# Side-chain requirements for a minibinder against a staphylococcal metallopeptidase

The starting design is a 72-residue minibinder that lays one helix and a three-stranded sheet against its target, an M24 family metallopeptidase from Staphylococcus. All structures and binding changes described here are computed, and none is confirmed by measurement.

Target sequence: MIVKTDEELQALKEIGYICAKVRDTMKEATKPGVTTRELDHIAKDLFEEHGAISAPIHDENFPGQTCISVNEEVAHGIPGKRVIREGDLVNIDVSALKNGYYADTGISFVVGKSDQPLKQKVCDVANNINKVGCILCGGVGGGGRMGYI

Starting binder sequence: MDMYIAMEKDGSVRVVFVDDDIYVEITRDKNGNVTIYAVLKDGKESTRELPKGEASPRDIRLSVIKMLLELL

Structure prediction before any mutation:
Amino acid sequence: MIVKTDEELQALKEIGYICAKVRDTMKEATKPGVTTRELDHIAKDLFEEHGAISAPIHDENFPGQTCISVNEEVAHGIPGKRVIREGDLVNIDVSALKNGYYADTGISFVVGKSDQPLKQKVCDVANNINKVGCILCGGVGGGGRMGYI
Amino acid sequence: MDMYIAMEKDGSVRVVFVDDDIYVEITRDKNGNVTIYAVLKDGKESTRELPKGEASPRDIRLSVIKMLLELL
């Protein structure tokens, strides 16, 4: 998408702020003993508060507000009964829309301490991929309007 | 960690993340197919291909996480 007006830029900033707030709130709540479903409920409440809609739900009928993955587990990031443990690598992807404008953001982090010191570097790579997502897409829109923070 | 980006004349893109411990290279070719190459300082390495349509930024991120954790 090419932003052509100040109104379009402001709409992208607004949905970007909402997604970043959801991402950061979920990260702060991620502690040993919490389930990925409980984390996803935080996103539900914040989306409702800010008038945003989960993009995975809206576009794909995904069974969750956000995509939450733990370690190398391959479950398409569906929030559920998975209980977070000390040392887990958690990846949270937040995508939402408001008034037809989309944002997508994410974060990877290690819960507490880990006996695998390179796990943090895995998180660093994953988080840096978020910074270059537009370049990796080649500037060709896949669908909707997208912003990054 | 250092990041390098190269955009080729044919429209392909190469992104490299590197430091003393990890090298990760992500290439999107002109057709939209993605190749992820990872190597650790101990020489363990892995390559994964994500076809067009399965290579969103999220798909790439999750694949990189899985590849690197498997090499650890």
């Amino acid at each position: 998408m090419i932003v052509k007006t100040d109104e379009e830029l402001q709409a992208l900033k607004e949905i970007g702020y909402i997604c970043a707030k959801v991402r950061d709130t979920m990260k702060e709540a991620t502690k040993p003993g919490v389930t990925t479903r409980e984390l996803d409920h935080i996103a539900k409440d914040l989306f409702e508060e800010h008038g945003a809609i989960s993009a995975p739900i809206h576009d794909e009928n995904f069974p969750g507000q956000t995509c939450i993955s733990v370690n190398e587990e391959v479950a398409h990031g569906i929030p559920g009964k998975r209980v977070i443990r000390e040392g887990d690598l958690v990846n949270i992807d937040v995508s939402a829309l408001k008034n037809g404008y989309y944002a997508d953001t994410g974060i990877s982090f290690v819960v507490g301490k880990s006996d695998q010191p390179l796990k943090q570097k895995v998180c660093d790579v994953a988080n840096n991929i978020n910074k270059v997502g537009c370049i990796l897409c080649g500037g060709v829109g896949g669908g909707g309007r997208m912003g990054y923070i | 960690m250092d990041m390098y980006i190269a955009m080729e004349k044919d429209g392909s893109v190469r992104v490299v993340f590197v430091d003393d411990d990890i090298y990760v290279e992500i290439t999107r070719d002109k057709n939209g197919n993605v190749t992820i190459y990872a190597v650790l300082k101990d020489g363990k390495e892995s390559t994964r291909e994500l076809p067009k349509g399965e290579a969103s930024p999220r798909d790439i991120r999750l694949s990189v996480i899985k590849m690197l954790l498997e090499l650890l």

The binder's sheet covers target V125, I129, V132, I135 and L136, and an adjoining loop forms salt bridges from D19 and D21 to target K121. The binder's helix runs from P57, beside target G133, to L69, beside target L89 and K119. Along the way, its R61 pairs with target D93. Each variant is built on, and compared with, the best design so far, called the incumbent. All mutations are in the binder.

## 1. P57M/I60F

P57M/I60F is predicted to leave affinity essentially intact, so the starting design remains the incumbent. On the binder's helix, M57 still meets target G133 and C137, and F60 covers target I129 and L136 as isoleucine does. The larger side chains appear to fit without finding new partners.

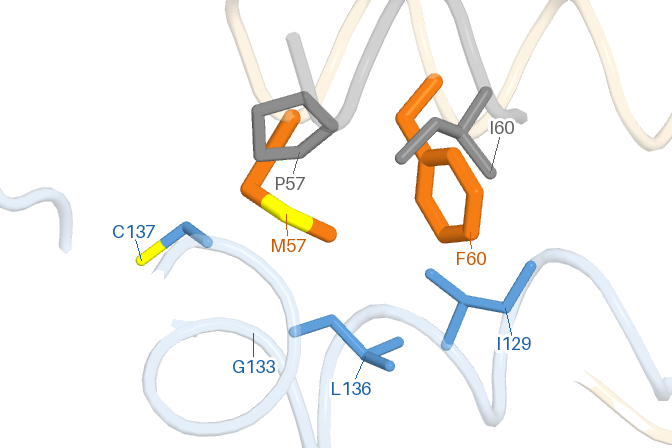
P57M/I60F beside target I129, G133, L136 and C137, with old side chains gray, new ones orange and target residues blue. Throughout, dashed lines are the polar contacts of just the one model drawn; a bond that most other predictions lack is treated as absent in the text.

## 2. M1Y/K66F/L72Y

With M1Y/K66F/L72Y, predicted affinity falls sharply. At the binder's N-terminus, Y1 trades target V125 for a hydrogen bond to N128. Helical F66 shifts from target V74 to E72, and C-terminal Y72 keeps target L118 but loses K119. The rigid rings may fit these edges poorly, though none can be blamed individually.

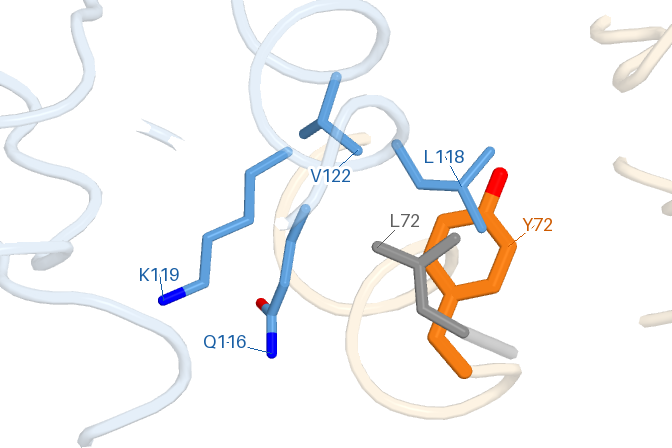
L72Y beside target L118, K119 and V122.

## 3. L68G/L72R

The L68G/L72R variant, set against the incumbent, is a weaker binder in the model. The original leucines cover target L118, K119, V122 and V125, whereas G68 and R72 only graze this surface. Lost hydrophobic burial is the likely cause, and glycine may also loosen the binder's helix.

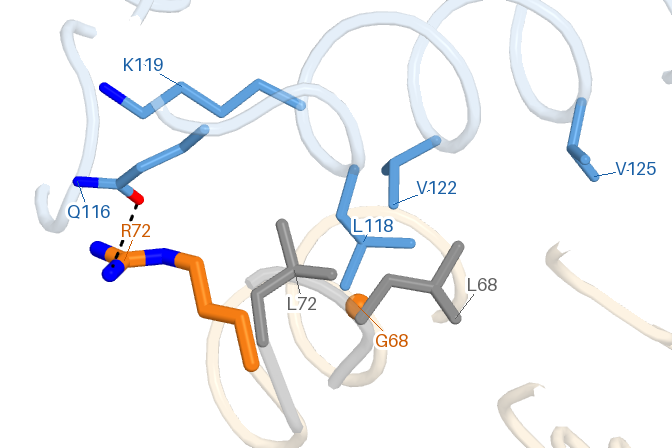
L68G/L72R beside target L118, K119, V122 and V125.

## 4. I5Y/D19N/R28M

With I5Y/D19N/R28M, the modelled complex seems more loosely bound. Neutral N19 gives up the salt bridge to target K121. In the sheet, M28 still touches target L136 but cannot donate arginine's hydrogen bond to its backbone. Y5 leaves target I135 for I149 and a backbone hydrogen bond with G147, which apparently does not compensate.

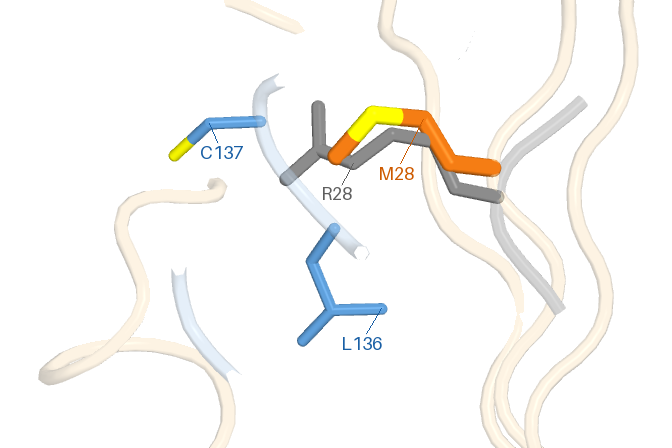
R28M beside target L136 and C137.

## 5. R28K/I65L

R28K/I65L is expected to leave affinity about where it is, and the incumbent stands. Lysine, also a donor, preserves the hydrogen bond to the backbone of target L136. Helical L65 keeps target N91 and A126 while losing L89 and V122, but binder L69 now reaches target V122, perhaps offsetting the loss.

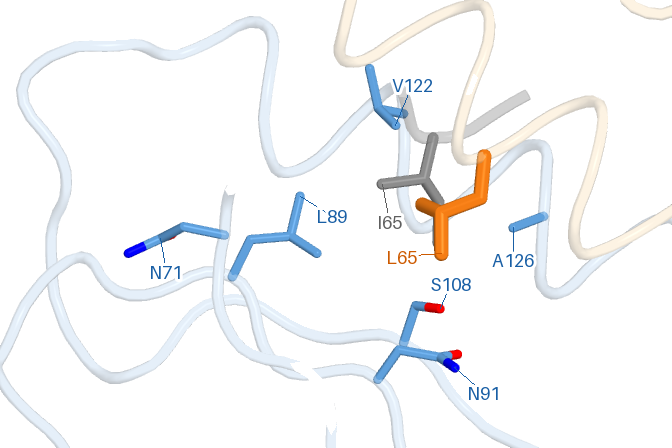
I65L beside target L89, N91, V122 and A126.

## 6. D19P/L62F/L69F

With D19P/L62F/L69F, computed affinity drops steeply. The binder cannot be placed reliably, so only the old contacts offer clues. Proline removes a charge paired with target K121, and the phenylalanines add bulk to the binder's helix where it faces target N91 and L89.

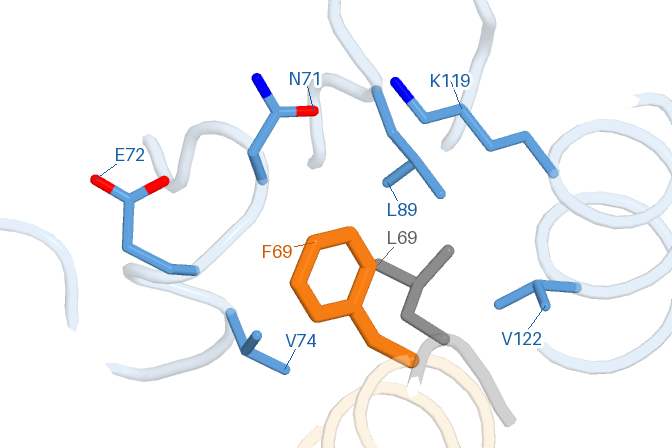
L69F with target N71, E72, L89 and K119.

## 7. P57Y/I65M

The P57Y/I65M variant is predicted to be a weaker binder than the incumbent. Y57 gains a hydrogen bond to the backbone of target D104 but loses C137, while M65 loses target L89. Binder I60 and L62 also lose partners, suggesting a less snugly seated helix.

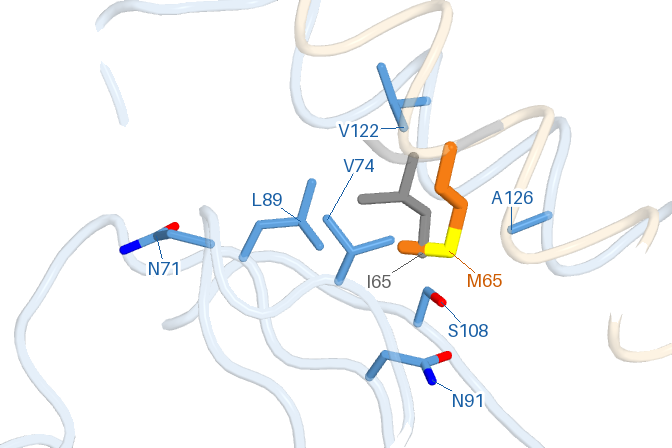
I65M beside target L89, N91, V122 and A126.

## 8. M3S/L69F

With M3S/L69F, the predicted complex is more loosely bound. Serine in the first strand is short and polar, and gives up methionine's contact with target V132. F69 stays near target N71, E72 and K119 but no longer meets L89. Either hydrophobic loss could account for the result.

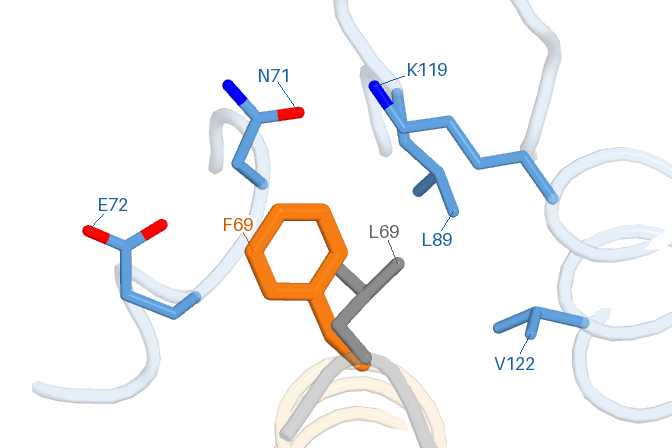
L69F beside target N71, E72, L89 and K119.

## 9. P57F/R58K/L68V

P57F/R58K/L68V seems to diminish predicted affinity. Within the binder's helix, K58 stays beside target D93 and adds C67, but F57 loses target C137 and the shorter V68 loses target V125. Poorer coverage at both ends of the helix plausibly outweighs the gain.

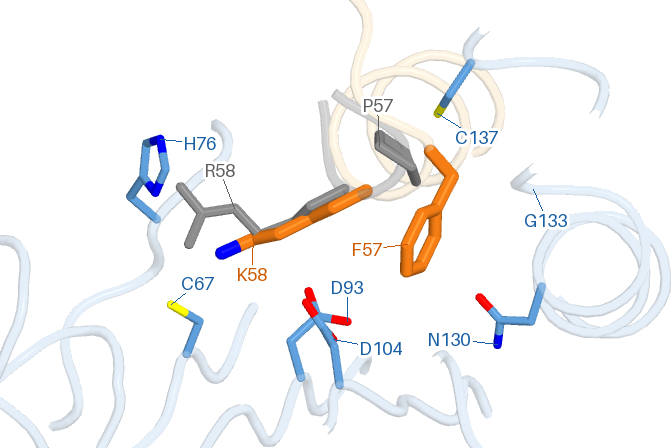
P57F/R58K beside target C67, D93, G133 and C137.

## 10. R61K/E70R

With R61K/E70R, predicted affinity rises greatly, and this variant becomes the incumbent. K61 retains arginine's salt bridge to target D93 and hydrogen bond to N130, and adds a hydrogen bond to N91. Its compact ammonium group may suit this polar cluster better than a broad guanidinium. Position 70 makes no stable contact before or after, although reversing its charge could help near target E72. The two contributions cannot be separated.

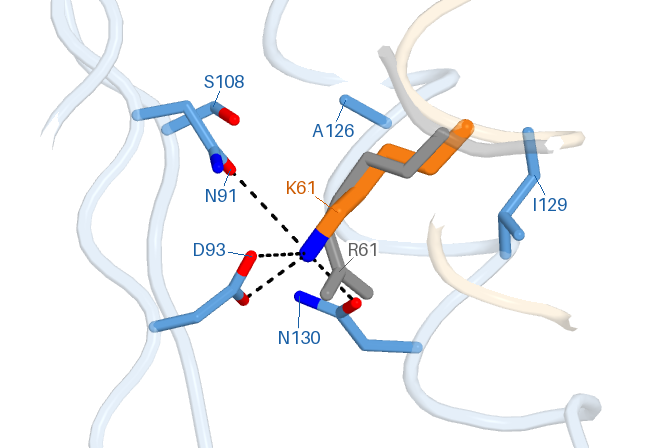
R61K beside target N91, D93 and N130.

## 11. M1F/F17M

The M1F/F17M variant is modelled as roughly equivalent in binding to the incumbent, which is retained. F1 adds target K121 to its contacts with D124 and V125. In the middle strand, M17 loses target N128 but still covers V125 and I129, suggesting that this patch does not require a ring.

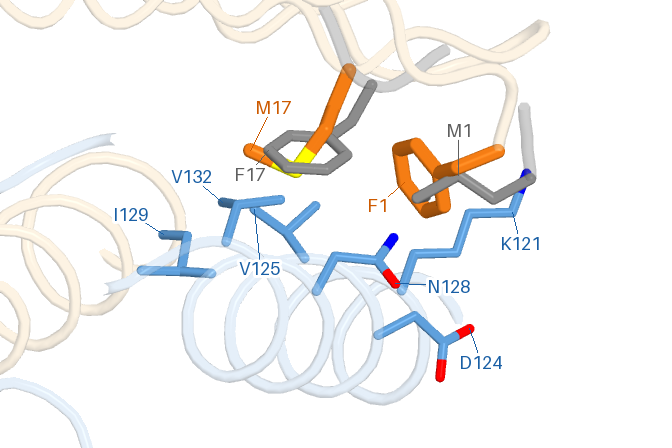
M1F/F17M beside target K121, D124, V125, N128 and I129.

## 12. R58D/L69Y

With R58D/L69Y, the computed complex seems less tightly bound. In the incumbent, R58 forms a salt bridge with target D93 and a hydrogen bond to the backbone of target H76. Aspartate forfeits both and places like charges together, the likelier source of the penalty. Y69 keeps leucine's partners and gains a hydrogen bond to target N71, although binder I65 loses target L89.

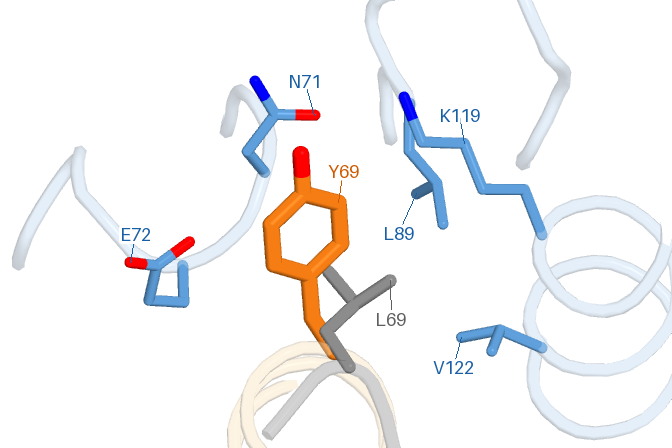
L69Y beside target N71, E72, L89 and K119.

## 13. P57T/K66A/L72M

P57T/K66A/L72M is predicted to enhance affinity, and the mutations join R61K/E70R in the new incumbent. T57 loses target C137 but donates a hydrogen bond to the backbone of G133, which proline cannot do. A66 keeps its contact with target E72 despite being smaller. Flexible M72 retains target L118 and exchanges K119 for hydrophobic V122. Better anchoring of both helix ends is plausible, but no mutation is tested alone.

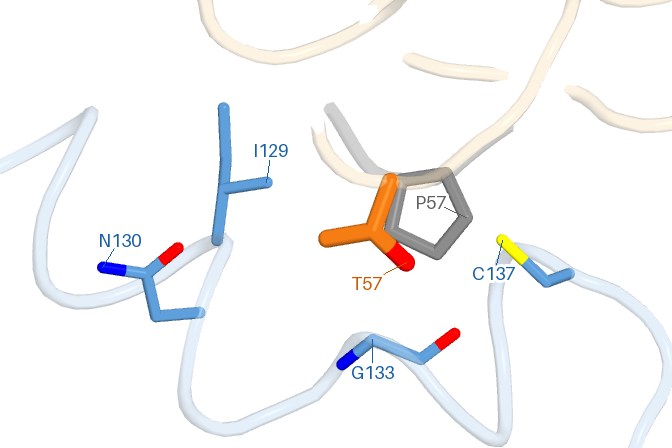
P57T beside target G133 and C137.

## 14. M7F/F17L

With M7F/F17L, expected affinity stays about where it is, and the incumbent is unchanged. Position 7 in the first strand, previously without a stable contact, now reaches target I135. L17 keeps target V125 and N128 but loses I129. The gain and loss may cancel, or both may be minor.

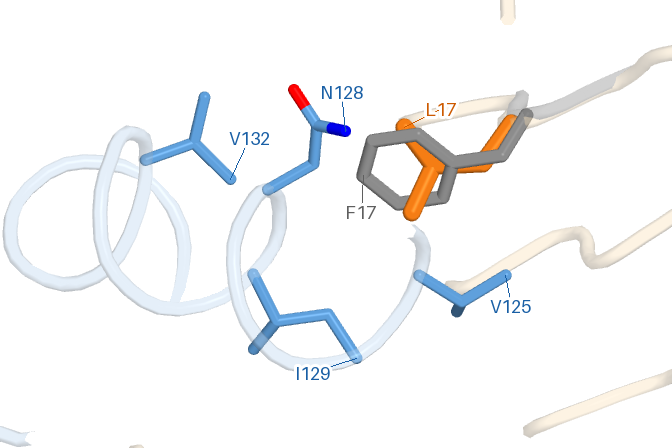
F17L beside target V125, N128 and I129.

## 15. A55D/K61Y/L68Q

The A55D/K61Y/L68Q variant is computed to bind more weakly than the incumbent. Y61 forms a hydrogen bond with target D93, but loses lysine's salt bridge and its hydrogen bonds to target N91 and N130. Q68 places a polar amide against hydrophobic target V122. Both are plausible costs, while loop position 55 makes no stable contact in either form.

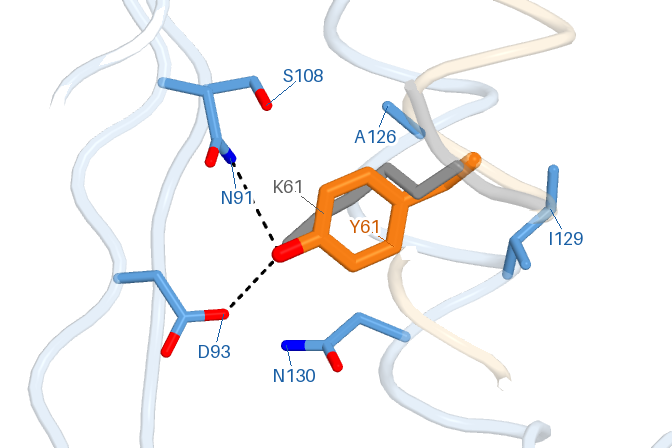
K61Y beside target N91, D93 and N130.

## 16. F17L/D29K

With F17L/D29K, the modelled complex seems about as tightly bound, leaving the incumbent in place. Here L17 keeps target N128 and I129 and loses V125, which binder L68 picks up. Position 29 in the third strand has no lasting target contact with either charge, consistent with the small effect.

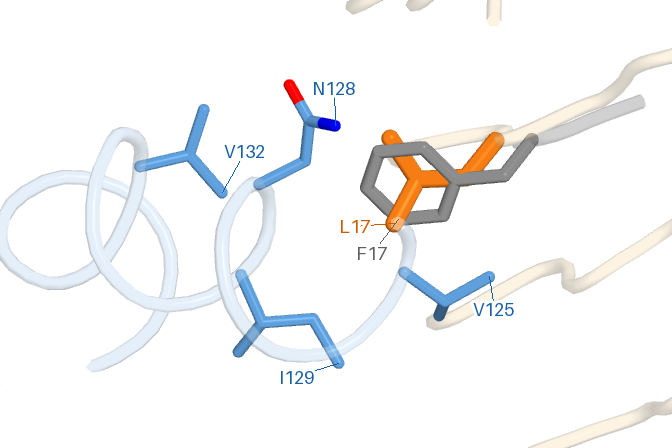
F17L beside target V125, N128 and I129.

## 17. E8P/V24M

E8P/V24M is predicted to diminish affinity severely. The contacts do not explain this: position 8 has no stable target partner, and position 24 only brushes target V125 before and after. Both lie in strands, so the binder's fold may suffer, particularly as proline lacks the backbone NH used in strand pairing.

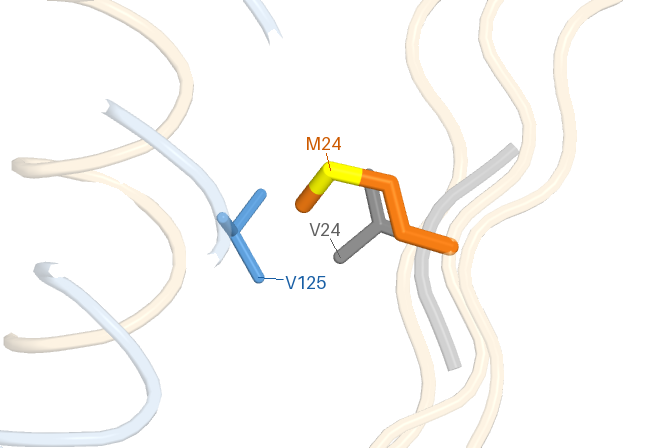
V24M beside target V125.

## The resulting design

The best design is variant 13, carrying P57T/R61K/K66A/E70R/L72M. Its predicted binding is far stronger than that of the starting design, and its interface is modelled with confidence. In this model, binder R70 also forms a hydrogen bond to the backbone of target E72.

Final binder sequence: MDMYIAMEKDGSVRVVFVDDDIYVEITRDKNGNVTIYAVLKDGKESTRELPKGEASTRDIKLSVIAMLLRLM

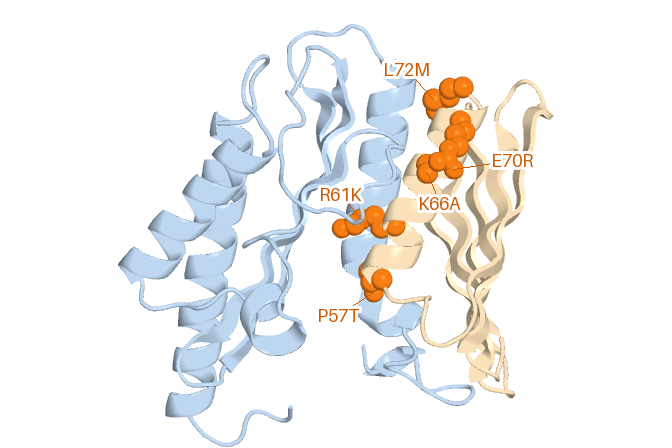
The final complex, with the target pale blue, the binder pale orange and side chains that differ from the start as orange spheres.

## What the target asks of a binder

Because every variant combines mutations, these preferences are inferences. At the target's polar cluster, the predictions favor positive charge at binder positions 58 and 61, especially a lysine at 61 that links target N91, D93 and N130. They also favor a small hydrogen-bond donor at 57 for target G133, a donor at 28 for the backbone of target L136, and acidic residues at 19 and 21 for target K121.

The rest of the interface is largely hydrophobic. The predictions favor aliphatic side chains at binder positions 65, 68, 69 and 72 against target L89, L118 and V122, with alanine at 66 and arginine at 70 alongside. In the sheet, nonpolar residues at 3, 5, 15, 17 and 26 cover the target helix from V125 to L136, and position 17 accepts phenylalanine, leucine or methionine.

The predictions argue against negative charge near target D93, a smaller or polar residue at binder position 68, aromatic rings at 57, 61, 69 or 72, and proline within a binder strand.